Substitutions in a nanobody against UPF0102 protein TBC1_11206

The target is UPF0102 protein TBC1_11206 from Bacteroidota: MAEHNDLGRAGEEIAAKHLRDHGYTIRDTNWRFGKDEIDIIAETDNCLVVVEVKTRTSNYFGEPEVFVNSAKQRFLVRATQAYIEKNNIEKEARFDIISVILNNTTKRVHHIEDAFYPVL

The starting nanobody, numbered sequentially along its chain, is: QVQLVESGGGLVQAGGSLRLSCAASESVSGILLMGWFRQAPGPEREFVATIFWAPGFRYYRNSVKGRFTISRDNAKNTVYLQMNNMKPEDTAVYYCAASRDVGLDSESDADYWGQGTQVTVSS

Structure prediction before any mutation:
């Protein structure tokens, strides 16, 4: 139980470092909206980048973890709107996925920009 | 409560361009989506374009993709429709619409409507 929380937190820290190393500014992490949260809110000069972090311990063939179901997409759209309004942001948003594989022998980061466009 | 006012309609030659504006009477806080519909002779207003107001995700009817662009200006509480390479079949009354919930790609989804602005494309 504590190990899963530690894995998720470690994955998010790895994702945040990846973003900083690649020129993103981190605005917030684990930003709560209702009963769920946005993992990382970052930005570039041109857009607000809302990041879903997926952490795994195994090398899975294919990469099914890049899928975000419609309920999560709907949450992310509404939470992003709330964040933008609360913080008076004029940038438009982009949804990214950062997939982290983390175990005793592997630390791999796969950053998918524009990973999905929300359903209407 | 929220009033939507369209402007920018008129007469244009085929191949020409027009830009429609839709200004909201007050802050659009709580509005999730804004968009454009149009009505040519016939019973239904057809979907043209929709934007998620704050984050800016955009959606278009297939027949206008690449020709029309929806955009918004937060400071002016205004959404725009840039219509390029216009065709006679684009002739219609264009309506601005807004929704507090997802799904502004059907006439029944809108919570608020403007009064409409006539666009006529001559051949």
């Amino acid at each position: 139980m504590a190990e899963h929380n530690d894995l998720g937190r470690a994955g998010e820290e790895i994702a945040a470092k990846h973003l900083r190393d690649h020129g993103y500014t981190i605005r917030d992490t684990n930003w709560r909206f209702g009963k769920d949260e946005i993992d990382i809110i970052a930005e570039t000069d041109n857009c607000l980048v809302v990041v879903e972090v997926k952490t795994r311990t195994s090398n899975y063939f294919g990469e099914p973890e890049v899928f975000v179901n419609s309920a999560k997409q709907r949450f992310l759209v509404r939470a992003t709107q709330a964040y933008i309004e609360k913080n008076n942001i004029e940038k438009e948003a982009r949804f990214d996925i950062i997939s982290v594989i983390l175990n005793n022998t592997t630390k791999r980061v796969h950053h998918i920009e524009d990973a999905f466009y929300p359903v209407l | 409560q929220v009033q939507l006012v369209e402007s920018g309609g008129g007469l244009v030659q085929a191949g020409g361009s027009l830009r429609l504006s839709c200004a909201a009477s007050e802050s659009v806080s709580g509005i999730l989506l804004m968009g454009w519909f149009r009505q040519a002779p016939g019973p239904e207003r057809e979907f043209v374009a929709t934007i998620f107001w704050a984050p800016g995700f955009r959606y278009y009817r297939n027949s206008v993709k690449g020709r029309f662009t929806i955009s918004r200006d937060n400071a002016k509480n205004t959404v725009y429709l840039q219509m390029n390479n216009m065709k006679p079949e684009d002739t219609a009354v264009y309506y601005c619409a807004a929704s507090r919930d997802v799904g502004l790609d059907s006439e029944s989804d809108a919570d608020y409507w403007g009064q409409g602005t006539q666009v006529t494309v001559s051949s």

All structures here are computer models, and the binding effects are predicted from them rather than measured.

The first variant pairs L32->I in CDR1 with L104->I in CDR3, and predicted affinity is much lower than for the starting design. The leucines only graze the target, L32 at its V77, R78 and Q81, and L104 at its L120. The variant has no reliable pose, which such light contacts do not explain.

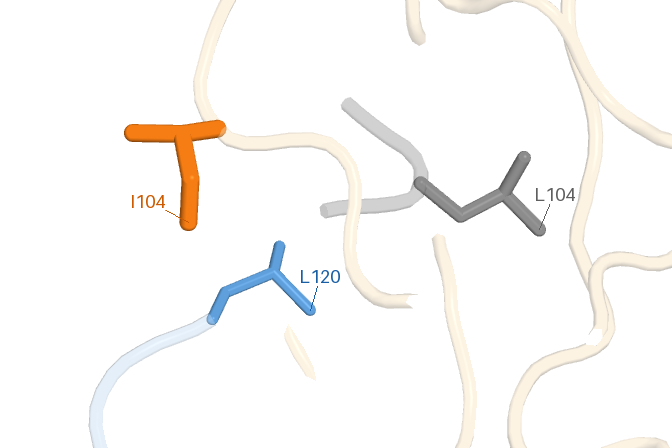
L104->I near target L120, overlaid on the earlier pose, with the old side chain gray, the new one orange and target residues blue. In every panel, a dashed line is a polar contact in that particular model; only those that persist from model to model count as bonds in the text.

Combining A54->D in CDR2 with V102->I in CDR3 is predicted to impair binding severely. A54 normally rests against the target's helical Q81 and I84, while V102 brushes its R78. No dependable pose emerges. A negative charge beside hydrophobic I84 may be costly, but neither substitution is tested alone.

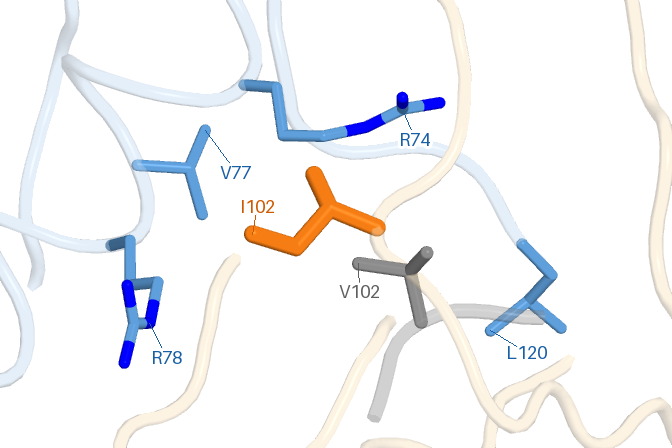
V102->I with target R74, V77, R78 and L120.

S29->R in CDR1 is predicted to destabilize the complex greatly. The serine lies just within reach of target E85, so arginine might seem a natural partner, yet the model finds no convincing pose. The contacts leave the cause unclear.

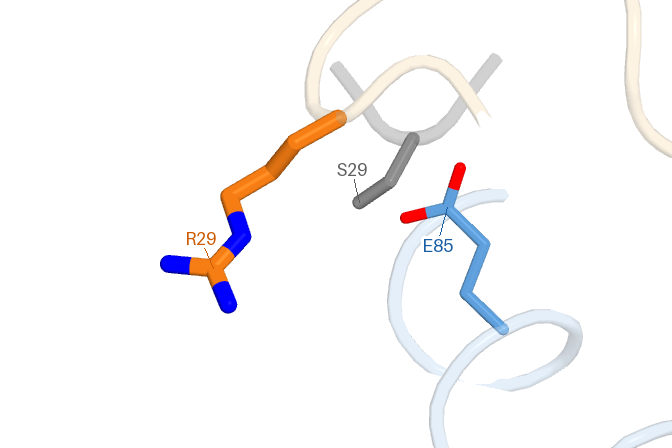
S29->R near target E85, overlaid on the earlier pose.

With G56->A in CDR2 and L104->F, predicted affinity is lower. F104 makes fuller contact with target L120, and the nanobody's R72 gains a salt bridge to target E92. However, its P55, while gaining some packing, loses a backbone hydrogen bond to the target's strand residue A93. A54 also leaves target Q81, and F57 leaves A93, suggesting that CDR2 sits less well.

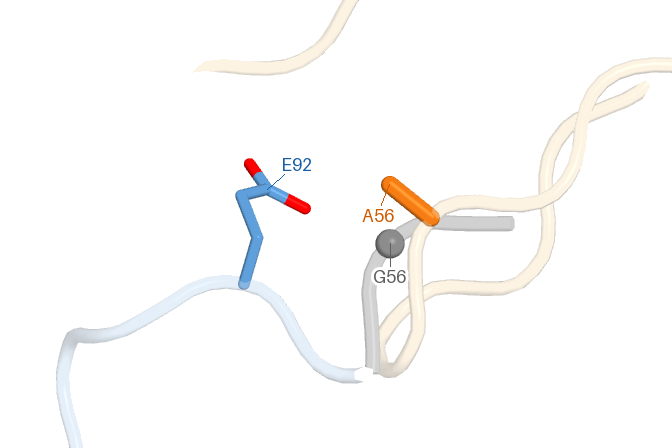
G56->A beside target E92.

P55->K with G56->K is predicted to impair binding. The nanobody adopts a different pose, with K55 against target I84 and N88 and salt-bridged to E90, and K56 against target E92. The backbone bond to A93 is gone, and the new charge pair apparently does not compensate for the rearrangement.

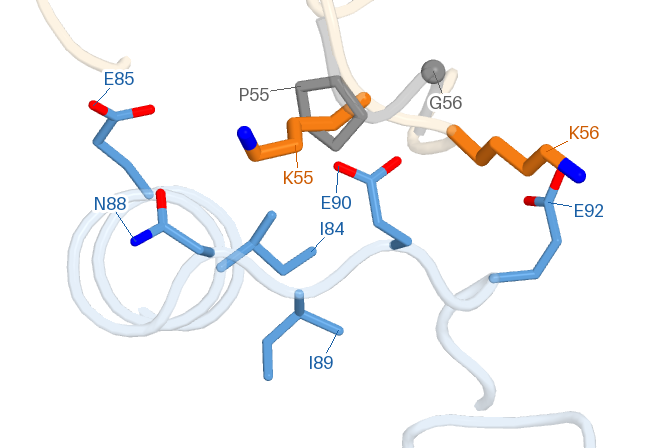
P55->K and G56->K with target I84, E85, N88, I89, E90 and E92, the old binder overlaid on the new pose.

F57->G in CDR2 gives much lower predicted affinity. The phenyl ring lies against target A93, F95, Y117 and P118, and without it no reliable pose is found. It probably anchors the loop on this largely hydrophobic patch.

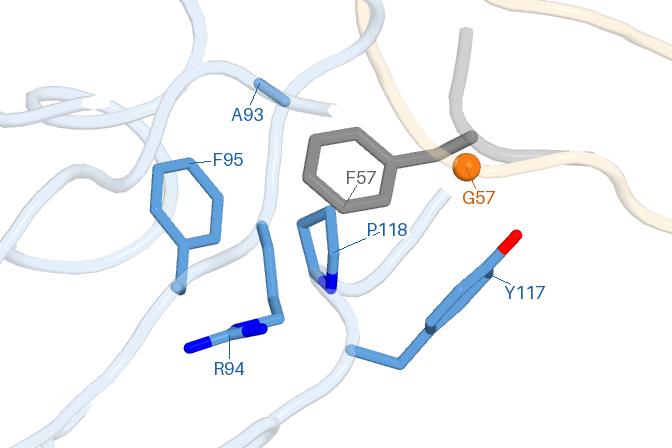
F57->G with target A93, R94, F95, Y117 and P118, overlaid on the earlier pose.

L32->I together with P55->L is predicted to stabilize the complex, and this becomes the best design so far. L55 keeps the backbone bond to target A93 and adds packing on V77, T80, Q81, A93 and F95, bridging helix and strand. I32 now rests on target Q81. Leucine's added nonpolar contact is a plausible cause, though the two effects cannot be separated.

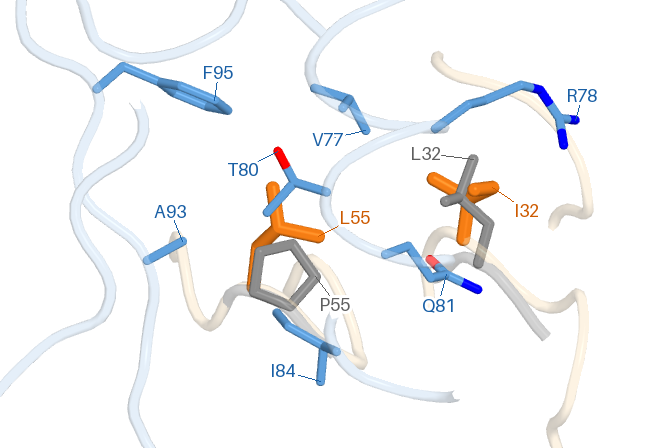
P55->L and L32->I with target V77, R78, T80, Q81, I84, A93 and F95.

On that new background, G30->S in CDR1 with the reversal L55->P is predicted to impair binding badly. No trustworthy pose remains. Proline gives up leucine's reach, but the starting design has a pose with proline there, so losing the glycine near target Q81 and E85, or combining P55 with I32, may also matter.

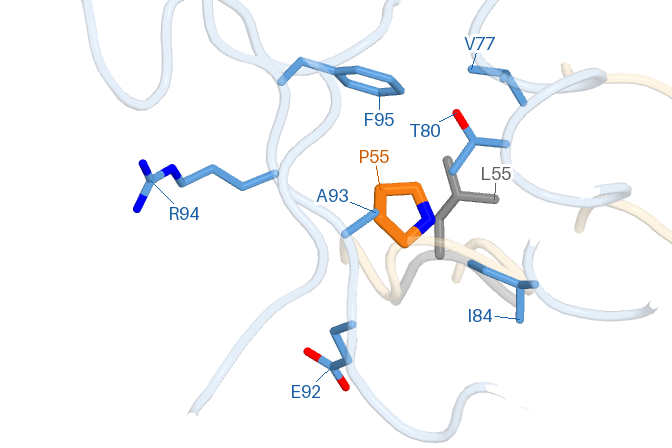
L55->P with target V77, T80, I84, E92, A93, R94 and F95, overlaid on the earlier pose.

Predicted affinity is much lower for A54->T. Threonine meets the same target residues as alanine, Q81 and I84, so the contacts give no explanation. Its branch next to the backbone might fit poorly against the helix.

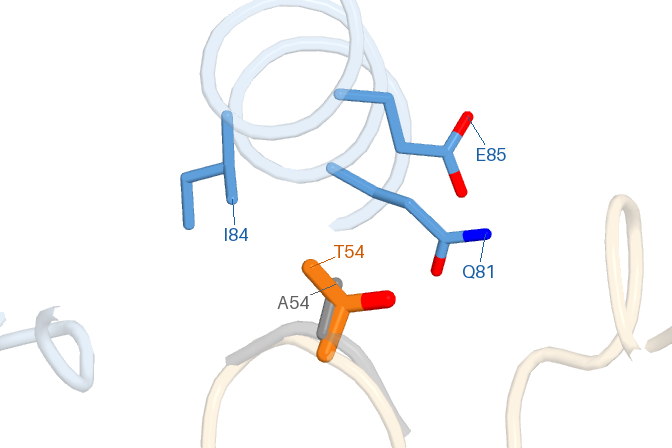
A54->T with target Q81, I84 and E85.

S29->R plus R58->P in CDR2 is predicted to destabilize the complex strongly. R29 still only skims target E85. P58 retains the backbone hydrogen bond to target Y117 but cannot form arginine's salt bridge with E92. That loss may contribute, although S29->R is already unfavorable by itself in the starting design.

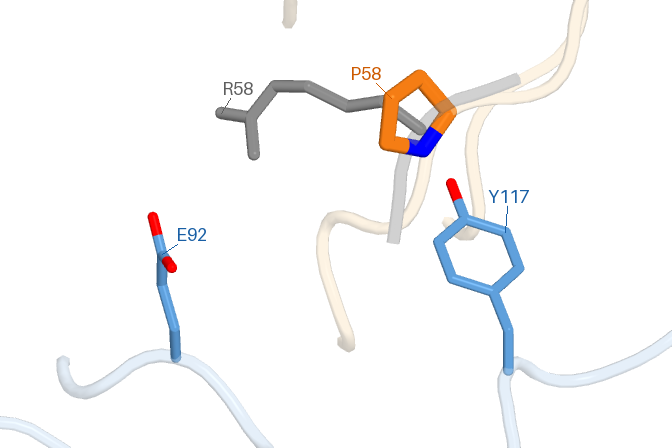
R58->P with target E92 and Y117.

F57->I with D101->E in CDR3 lowers predicted affinity. E101 preserves the salt bridge to target R78. I57 keeps target F95, Y117 and P118 but misses A93, and the neighboring R58 loses its backbone bond to Y117. This hints that isoleucine fills the patch less well than phenylalanine.

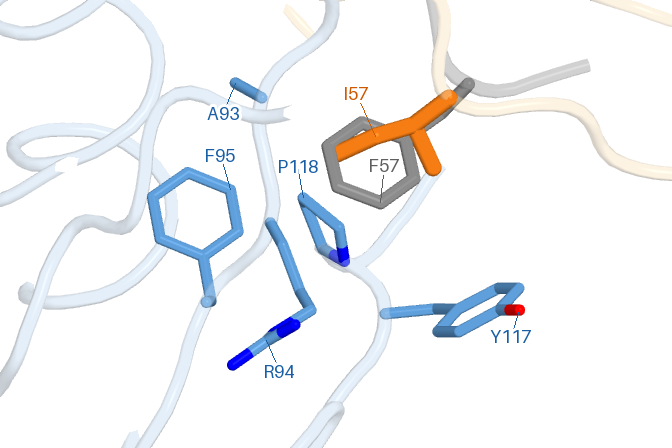
F57->I with target A93, R94, F95, Y117 and P118.

The CDR2 pair R58->F and Y59->S is predicted to impair binding sharply. F58 forfeits the salt bridge to target E92. S59 still reaches target L120, but lacks tyrosine's packing on Y117 and its hydrogen bond to the P118 backbone. L55 also loses its hold on target Q81 and A93, so the disruption seems to spread along the loop.

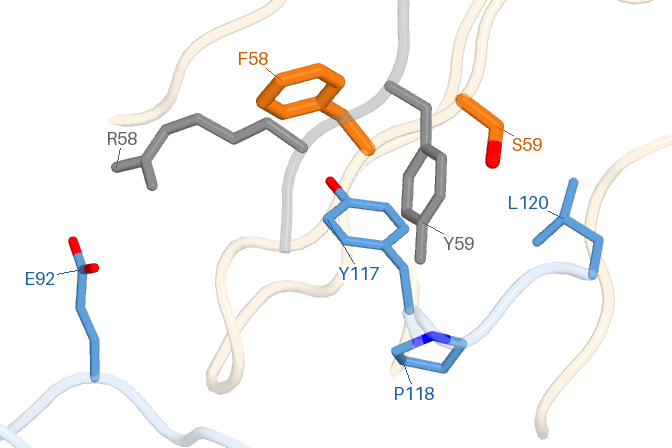
Y59->S and R58->F with target E92, Y117, P118 and L120.

F52->Y in CDR2 is predicted to improve binding and is carried forward. The ring stays against target V77 and P118, gives up L120, and gains a hydrogen bond to the V119 backbone. The added hydroxyl probably accounts for the benefit by finding a polar partner beside a nonpolar surface.

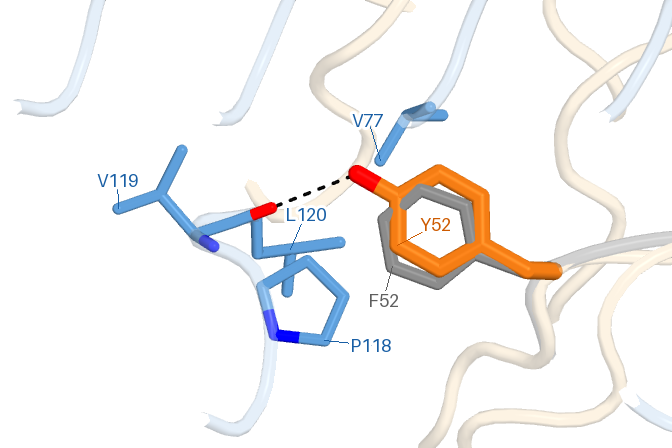
F52->Y with target V77, P118, V119 and L120.

A54->R with D105->L in CDR3 leaves predicted affinity about the same, and the pair is not kept. R54 still lies against target Q81 and I84, and L105 against target L120. Opposing effects could cancel, but arginine's accommodation suggests that size alone does not explain the earlier results at position 54.

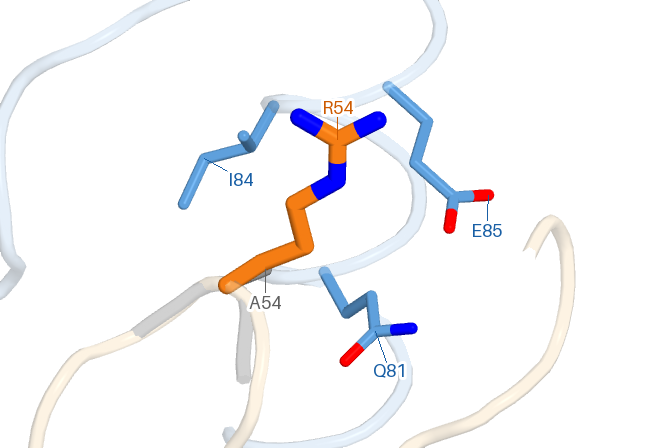
A54->R with target Q81, I84 and E85.

Predicted affinity is higher with Y52->M and D105->M, making this the best design so far. M52 keeps target V77 and P118 without the V119 hydrogen bond, and the nanobody's T50 loses contact with target L120. M105 takes over aspartate's contact with L120. Flexible, nonpolar methionines may fit these surfaces well, but the contacts show no obvious gain, and neither can be credited alone.

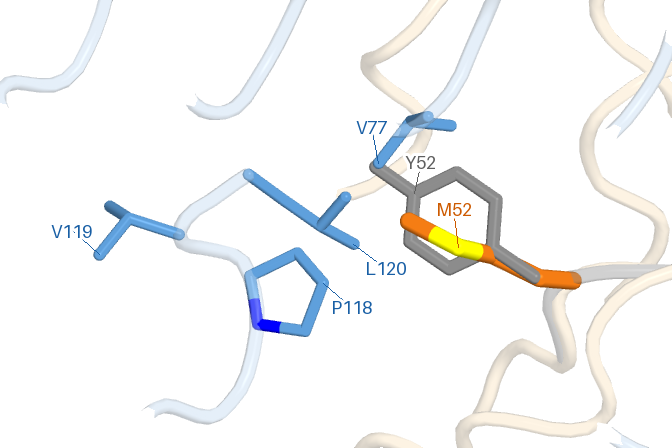
Y52->M with target V77, P118, V119 and L120.

S29->R combined with F57->G is predicted to destabilize the complex greatly, as each does in the starting design. Neither new residue holds a consistent contact with the target. The nanobody's L33 leaves target L120, and its framework N74 loses a hydrogen bond to target E90. New contacts from Y59 to target V119 and from D101 to target R74 apparently cannot make up the loss.

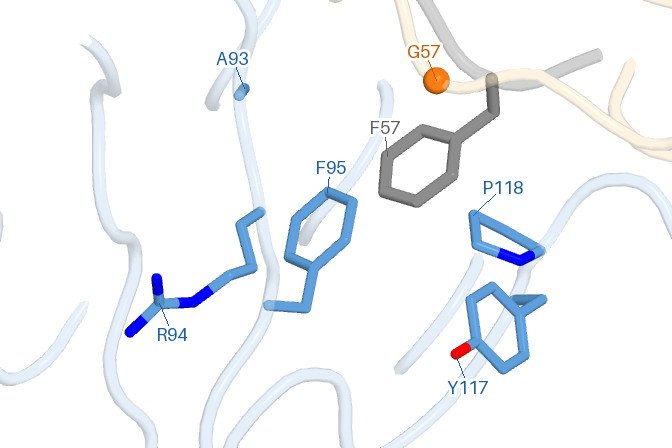
F57->G with target A93, R94, F95, Y117 and P118.

M52->I with F57->W gives far lower predicted affinity. I52 touches the same target residues as methionine. W57 trades target A93 for F116, while L55 loses target Q81 and I84, and R58 loses its backbone bond to Y117. The larger ring may displace the loop, though isoleucine could share the blame.

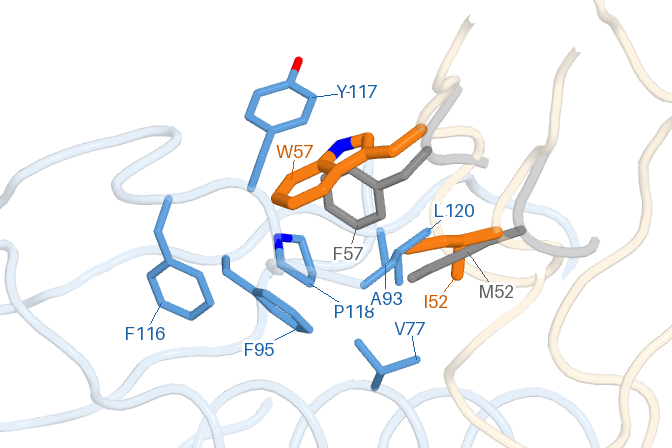
F57->W and M52->I with target V77, A93, F95, F116, Y117, P118 and L120.

The best design overall carries L32->I, F52->M, P55->L and D105->M. Its predicted affinity is much higher than at the start, and its interface is modelled with confidence.

Its sequence is: QVQLVESGGGLVQAGGSLRLSCAASESVSGIILMGWFRQAPGPEREFVATIMWALGFRYYRNSVKGRFTISRDNAKNTVYLQMNNMKPEDTAVYYCAASRDVGLMSESDADYWGQGTQVTVSS

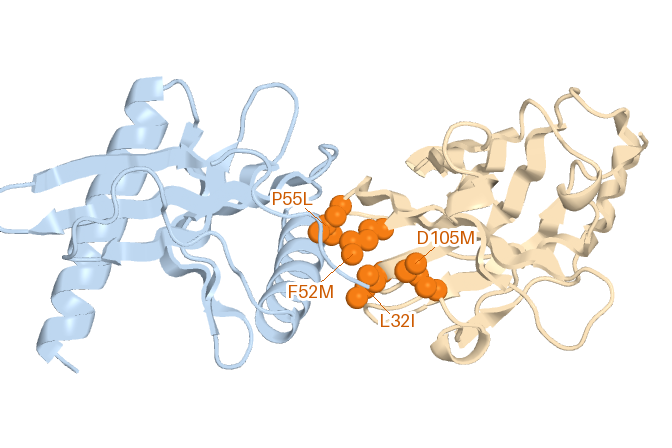
The final complex, with the target pale blue, the nanobody pale orange and side chains that differ from the start as orange spheres.

For this target, the predictions favor a CDR2 that covers the nonpolar surface shared by its helix, strand and C-terminal loop. That means leucine at nanobody position 55, reaching from target V77 and I84 to F95 while keeping the backbone bond to A93, and phenylalanine at 57 against target F95, Y117 and P118. At 52, tyrosine is preferred to phenylalanine, and methionine does well when paired with methionine at 105 on target L120.

Around this core, the favored design keeps Y59 on target Y117 and L120, and matches charges with R58 to target E92 and D101 to target R78. Its G30 and I31 make backbone hydrogen bonds to target E85 and Q81, and alanine suffices at 54.

The clearest things the predictions disfavor are arginine at 29, threonine at 54 and glycine at 57. Paired substitutions also argue, less directly, against isoleucine or tryptophan at 57, lysines at 55 and 56, and replacing R58 or Y59.